# Shaping a nanobody against the ribonuclease VapC

Our target is the bacterial ribonuclease VapC: MFLLDSDTVIFALKGNPAVRANLKVHLEAPIKVSVVTCMELYYGAYKSQKVNSNLAKIRTLEESLEVIPLGPEISGVFGKLKAQLESSGARLDDFDLAIAACALAYDLTLVTNNTKHFRRVEGLKLANWTKYP

Our starting binder is this nanobody: EVQLQESGGGLVQAGGSLRLSCAASGSLLRYYDSGWYRQAPGKQREVVAVIRKYAGIKYVDSVKGRFTISRDNAKNTVYLQMNSLKPEDTAVYYCNVKPVLLPDENEWGKGTLVTVSS

In silico complex, binder last:
Amino acid sequence: MFLLDSDTVIFALKGNPAVRANLKVHLEAPIKVSVVTCMELYYGAYKSQKVNSNLAKIRTLEESLEVIPLGPEISGVFGKLKAQLESSGARLDDFDLAIAACALAYDLTLVTNNTKHFRRVEGLKLANWTKYP
Amino acid sequence: EVQLQESGGGLVQAGGSLRLSCAASGSLLRYYDSGWYRQAPGKQREVVAVIRKYAGIKYVDSVKGRFTISRDNAKNTVYLQMNSLKPEDTAVYYCNVKPVLLPDENEWGKGTLVTVSS
């Protein structure tokens, strides 16, 4: 089961061939996004030159993917992760921490092109769909 | 590779009903967004109804309250129940599926003709 970050979703929407190949190979696997990813997509749409077109794409996406909220089950995972990374000197910003916490809490593979950044999170499963399957 | 076969079209008098079926093979419909489209003579193909993978049902305004889209995952089939048919509903009706995040990867059926006589 996969959790996509915002860059992976954007690559898919822009037709990145490697990301599209991975989507086809994993067609039968559950593909999810966090509400944090949705927040980033909406921010990008409102900054864009094609606001209404991009908003429509995001609304369609929200109907076609499972959106994971930041519920209470993620709170403890987030707090533990942030404290552990600070004590080891390995920091992530709060949005990245929230996405990582979602993946850990639900045992999802986080799909990102920034795997070096996220490998600091112990136990986090990672995939990079900008690489061909 | 998913393949689609429509059935249930035909000639019906105005005010009548038809049920269209779209049977899928080669893959499972639960992996796709599904929809019904129609093309009247001399017009472009238009969306009629869509049922998204995770719920979300939408209809074009001209069919709201008259048409119902549904999906039976056990039979791997999408349906369009068409009630209170009007002559302007006359068209070739096409079933369509697409994977999530791959909107250009449409798969279409061959179509089924619906003719509504006055």

Let's begin with the site, numbering each chain sequentially. On the target, a largely helical hydrophobic patch includes Ala12, Leu13, Leu23, Leu27, Leu61 and Leu65. Around it lie basic Arg20 and Lys24, acidic Glu28 and Glu63, and polar Ser64. The nanobody covers the patch with its CDR3 loop, while CDR1 and CDR2 meet the edges.

Every structure here is a prediction, and every effect on binding is a computed judgment of the modelled interface, with nothing measured. Each variant carries mutations in the nanobody and is compared with its parent, the best design so far.

## Tyrosine 32 to methionine, leucine 102 to glutamate

Our first variant is predicted to be damaging. In the parent, Tyr32 of CDR1 rests on target Leu27, and Leu102 of CDR3 on target Arg20 and Leu23. A charge beside that leucine may be costly, but the variant cannot be placed reliably enough to tell.

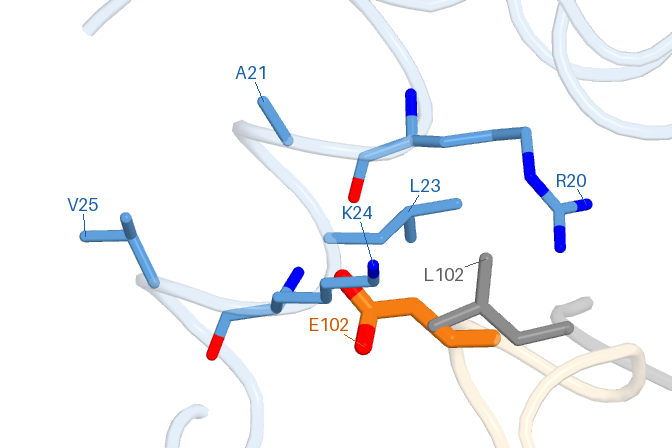
Leucine 102 to glutamate, overlaid on the parent's pose, with the old side chain gray, the new one orange, and target residues including Arg20 and Leu23 blue. Throughout, dashed lines are the polar contacts of just the one model drawn; the text goes by what most predictions agree on, which may be fewer bonds.

## Tyrosine 32 to lysine, valine 100 to histidine

This pair is also predicted to be damaging. Val100 in CDR3 ordinarily sits against target Ser64 and Leu65, so both mutations put more polar groups beside target leucines. That mismatch is plausible, though no dependable pose emerges.

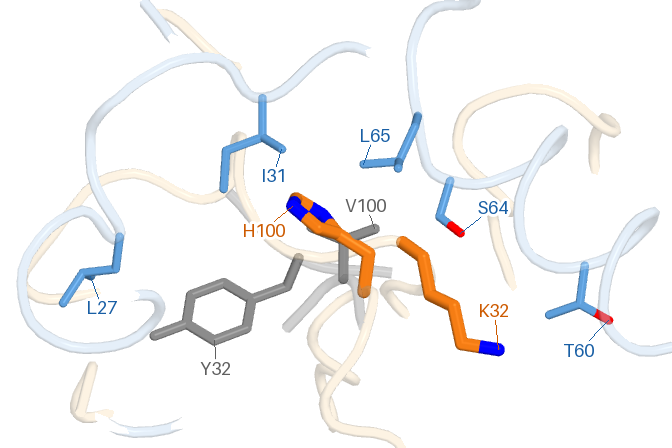
Valine 100 to histidine and tyrosine 32 to lysine, near target Leu27, Ser64 and Leu65.

## Serine 27 to glycine, lysine 58 to asparagine

Again the predicted effect is damaging. The parent's Ser27, in CDR1, only grazes target Glu28, but Lys58 in CDR2 forms a salt bridge with target Glu63. Neutral asparagine cannot supply that charge, which may be the problem, although the new geometry is uncertain.

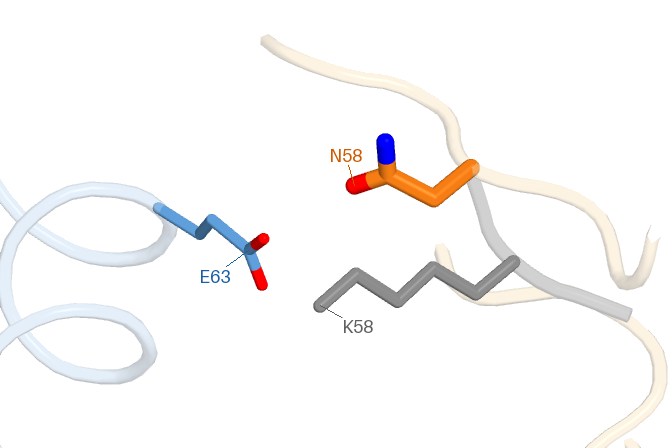
Lysine 58 to asparagine, beside target Glu63.

## Aspartate 33 to leucine, leucine 101 to histidine

Together, these are predicted to be damaging. Asp33 in CDR1 hydrogen-bonds to target Ser64, while Leu101 in CDR3 nestles among target Ala12, Leu13, Leu23 and Leu61. Lacking a trustworthy pose, we reason from chemistry: a leucine side chain cannot hydrogen-bond, and histidine probably suits an oily pocket poorly.

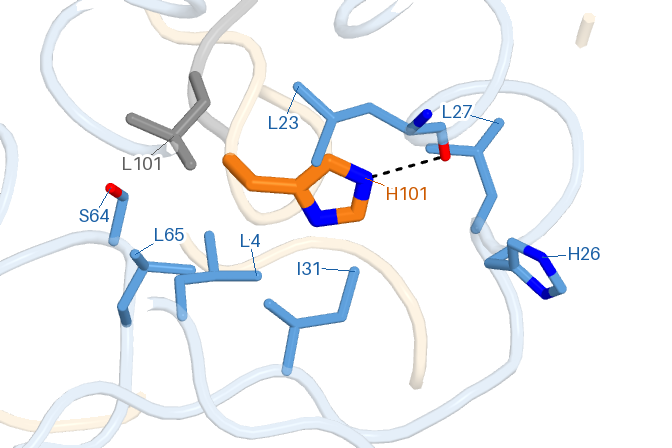
Leucine 101 to histidine, near target Leu4, Leu23 and Leu65.

## Tyrosine 32 to lysine, aspartate 104 to tyrosine

The prediction is damaging here too, so the starting design remains our parent. Asp104 in CDR3 only brushes target Arg20, but tyrosine removes a complementary charge, while lysine replaces the ring lying on target Leu27. Where this variant would sit is unclear.

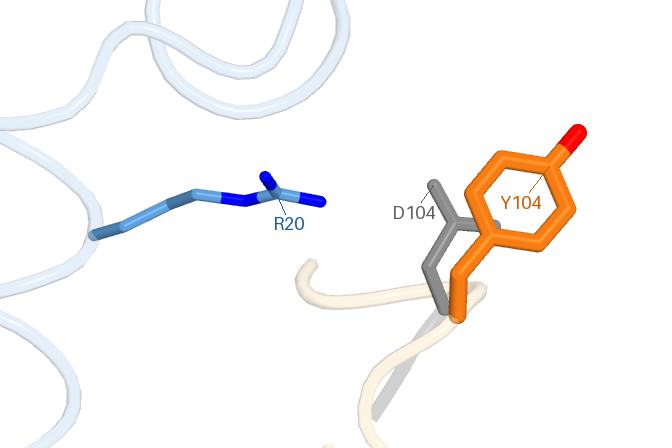
Aspartate 104 to tyrosine, beside target Arg20.

## Tyrosine 54 to leucine, glycine 56 to valine

These CDR2 mutations are predicted to be strongly advantageous, and both carry forward. Leu54 keeps the tyrosine's contacts with target Ser64 and Leu65 and adds Glu63. Val56 also leans on that glutamate, where glycine made no lasting contact. Meanwhile, Tyr31 in CDR1 gains target Leu27.

Notice that even glutamate offers methylene groups to pack against. Aliphatic side chains may cover this edge more snugly, though we cannot divide the credit between them.

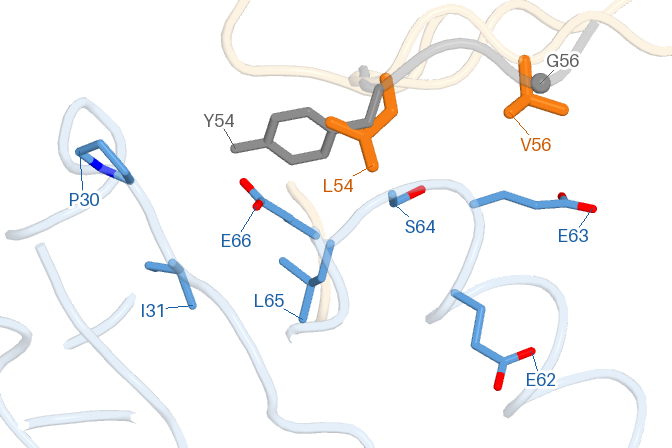
Tyrosine 54 to leucine and glycine 56 to valine, along target Glu63, Ser64 and Leu65.

## Valine 100 to isoleucine, aspartate 104 to serine

Against the new parent, this variant is predicted to be damaging. Ile100 still meets target Ser64 and Leu65, and Ser104 skims target Arg20 as aspartate does. The contacts leave this result unexplained.

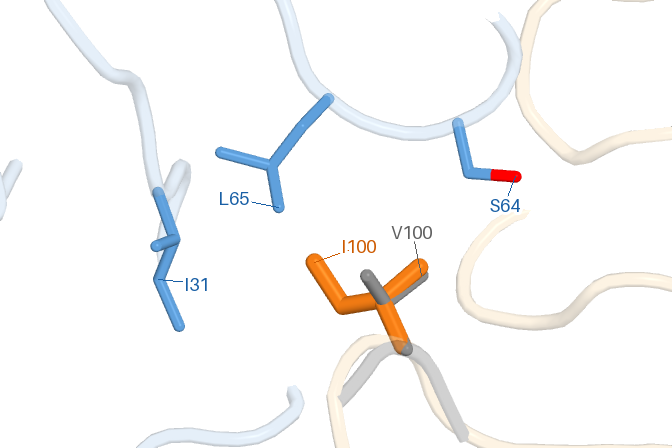
Valine 100 to isoleucine, with target Ile31, Ser64 and Leu65.

## Tyrosine 31 to arginine, aspartate 33 to methionine

Here the predicted effect is strongly damaging. CDR1 gives up both the ring lying against target Leu27 and Glu28 and the carboxylate bonded to target Ser64. Either loss could matter, and the variant has no reliable placement.

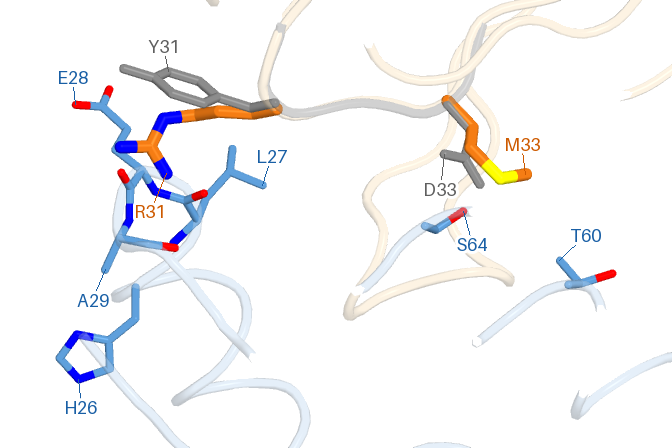
Tyrosine 31 to arginine and aspartate 33 to methionine, overlaid on the parent's pose near target Leu27, Glu28 and Ser64.

## Tyrosine 31 to isoleucine, leucine 102 to tyrosine

This combination, too, is predicted to be strongly damaging. The same CDR1 ring disappears, while a bulky ring replaces the leucine on target Arg20 and Leu23. We might suspect a gap in one place and crowding in the other, but the pose is unresolved.

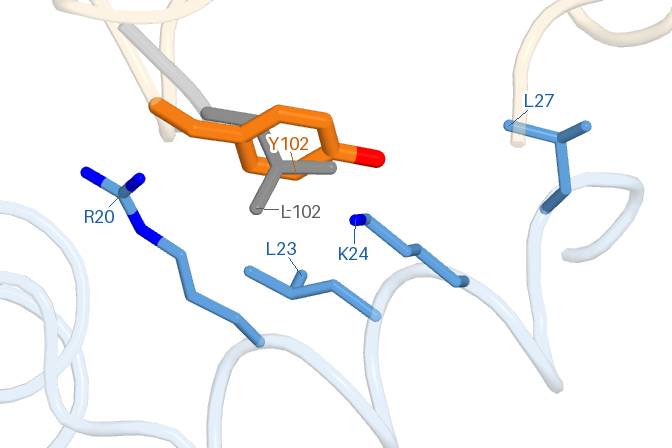
Leucine 102 to tyrosine, near target Arg20, Leu23 and Lys24.

## Valine 100 to methionine, leucine 102 to tyrosine

Enlarging both CDR3 residues is predicted to be severely damaging. In the parent they fit against target Ser64 and Leu65, and Arg20 and Leu23, respectively. Extra bulk may keep the loop from seating, although we have no credible pose to inspect.

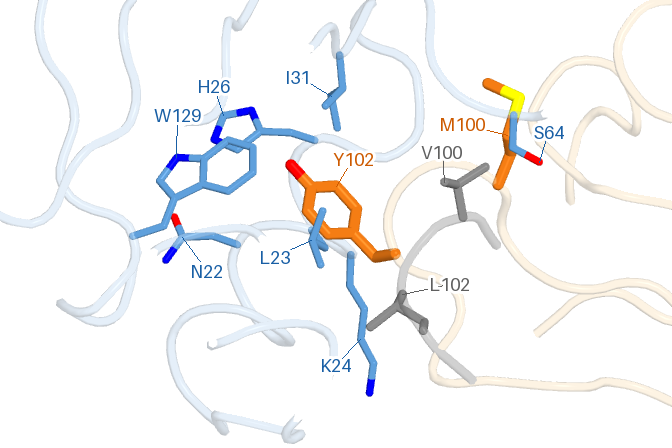
Leucine 102 to tyrosine and valine 100 to methionine, overlaid on the parent's pose near target Leu23, Lys24 and Ser64.

## Leucine 54 to valine, proline 99 to valine

The two valines are predicted to be damaging. Val54 keeps target Ser64 but loses Glu63 and Leu65, suggesting that it is too short. In CDR3, Val99 settles on target Leu27, which proline hardly reaches, yet Leu101 loses target Leu13.

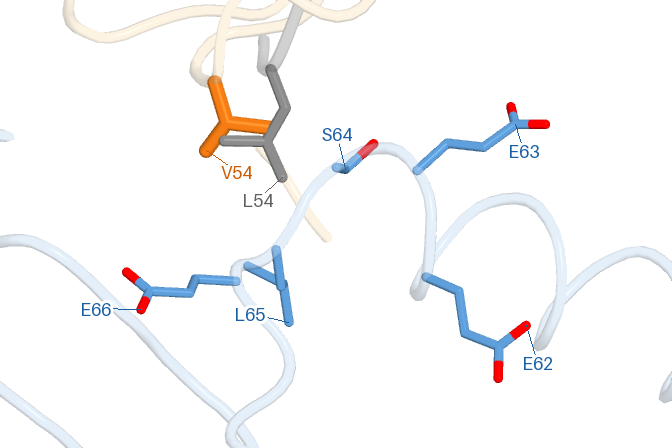
Leucine 54 to valine, beside target Glu63, Ser64 and Leu65.

## Arginine 52 to serine, leucine 102 to methionine

This variant is predicted to be advantageous and becomes the parent. Arg52 in CDR2 lies against target Thr60 and Glu63, forming a salt bridge with the latter. Ser52 still touches that glutamate but hydrogen-bonds to its backbone instead, so this salt bridge appears dispensable.

Flexible Met102 keeps target Arg20 and Leu23 and adds Lys24, which the binder's Glu105 stops packing against. Either mutation could supply the gain.

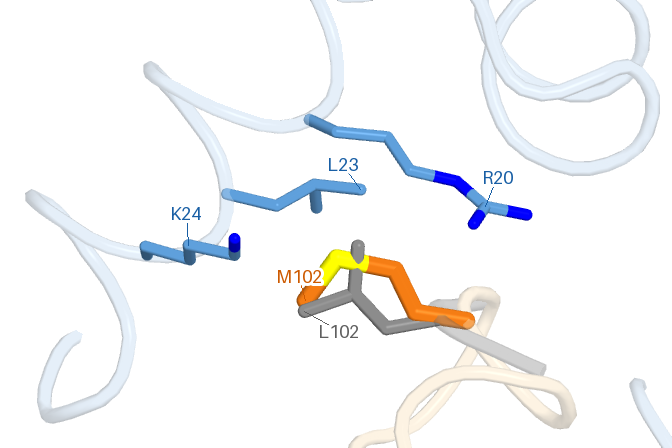
Leucine 102 to methionine, with target Arg20, Leu23 and Lys24.

## Lysine 53 to isoleucine, leucine 101 to methionine

The prediction for this pair is strongly damaging. Ile53 in CDR2 rests on target Ser64, which lysine scarcely meets. Met101 retains target Leu13, Leu23, Leu61 and Leu65, and adds Leu4, Val9 and Ala12. These gains don't explain the outcome, and they remind us that touching more residues need not mean fitting better.

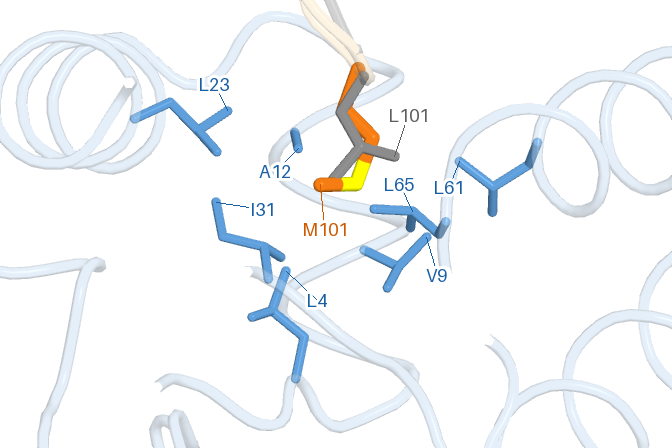
Leucine 101 to methionine, among target Leu4, Val9, Ala12 and Leu61.

## Lysine 53 to serine, methionine 102 to leucine

These mutations are predicted to be damaging. Ser53 gains a hydrogen bond to the backbone of target Ser64, and binder Ser27, Leu28 and Tyr31 gain others to target Glu28. However, Leu102 loses target Lys24, and Ser52 no longer packs against target Glu63. That hints at a preference for Met102 without isolating it.

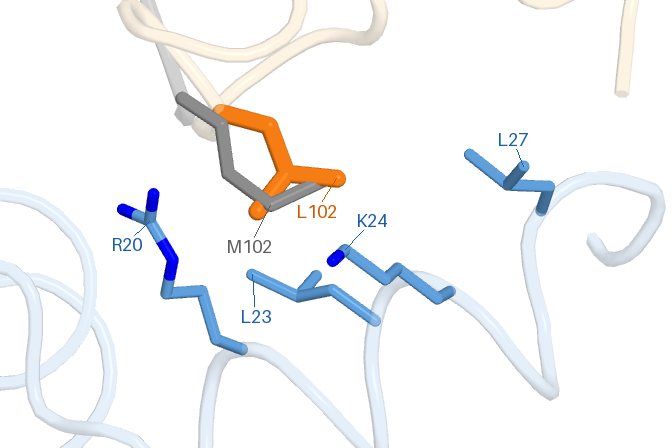
Methionine 102 to leucine, near target Arg20, Leu23 and Lys24.

## Aspartate 33 to asparagine, proline 99 to histidine

This pair is predicted to be advantageous, and we keep both. Asn33 preserves the hydrogen bond to target Ser64 without the charge. His99 just brushes target Leu27, where the parent's proline has no stable contact.

Around them, Val100 gains target Thr60 and Leu61, and Pro103 gains target Leu13. Leu101 loses those two leucines, and Tyr32 leaves target Leu27. Removing proline may let CDR3 resettle, or a neutral amide may better suit the nearby acidic edge.

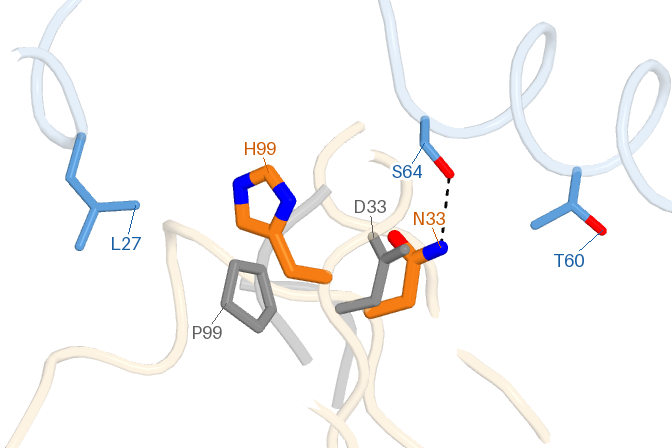
Aspartate 33 to asparagine and proline 99 to histidine, with target Leu27, Thr60 and Ser64.

## Serine 52 to tyrosine, methionine 102 to phenylalanine

Introducing these rings is predicted to be damaging, so the parent stays. Tyr52 touches target Thr60 and Glu63 but lacks serine's hydrogen bond to the backbone. Phe102 keeps methionine's partners, while Pro103 loses target Leu13. Either loss may contribute.

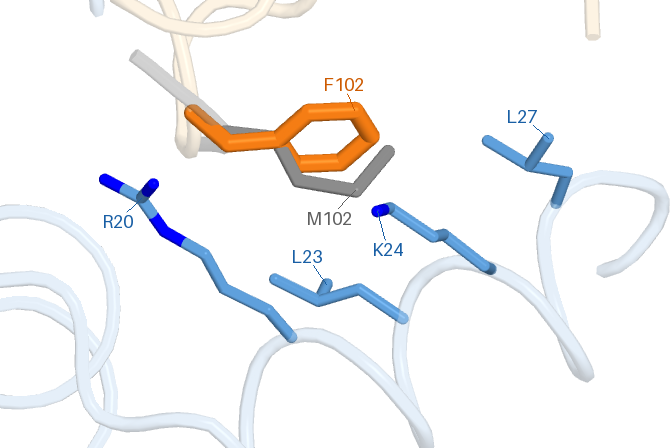
Methionine 102 to phenylalanine, beside target Arg20, Leu23 and Lys24.

## What VapC wants from a binder

Our best design carries Asn33, Ser52, Leu54, Val56, His99 and Met102, a set predicted to be strongly advantageous over the start: EVQLQESGGGLVQAGGSLRLSCAASGSLLRYYNSGWYRQAPGKQREVVAVISKLAVIKYVDSVKGRFTISRDNAKNTVYLQMNSLKPEDTAVYYCNVKHVLMPDENEWGKGTLVTVSS

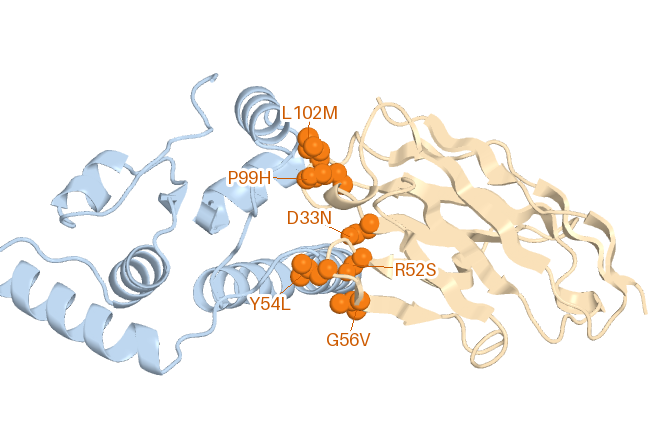
The final complex, with the target pale blue, the binder pale orange and side chains that differ from the start as orange spheres.

Because the mutations come in pairs, our lessons about single positions are inferences. The predictions favor aliphatic CDR3 side chains on the hydrophobic patch: Val100, Leu101, Met102 and Pro103. Beside them, acidic Asp104 pairs with target Arg20, and Glu105 with target Arg20 and Lys24.

Around target Glu63, they favor a small hydrogen-bonding Ser52, aliphatic Leu54 and Val56, and positive Lys58. In CDR1, they favor aromatic Tyr31 over target Leu27 and Glu28, and polar Asn33 facing target Ser64.

They disfavor variants that enlarge binder position 100, replace Leu101, put a ring or negative charge at 102, shorten Leu54, or remove either CDR1 tyrosine. On this surface, the predictions seem to reward the right size and shape more than extra contacts.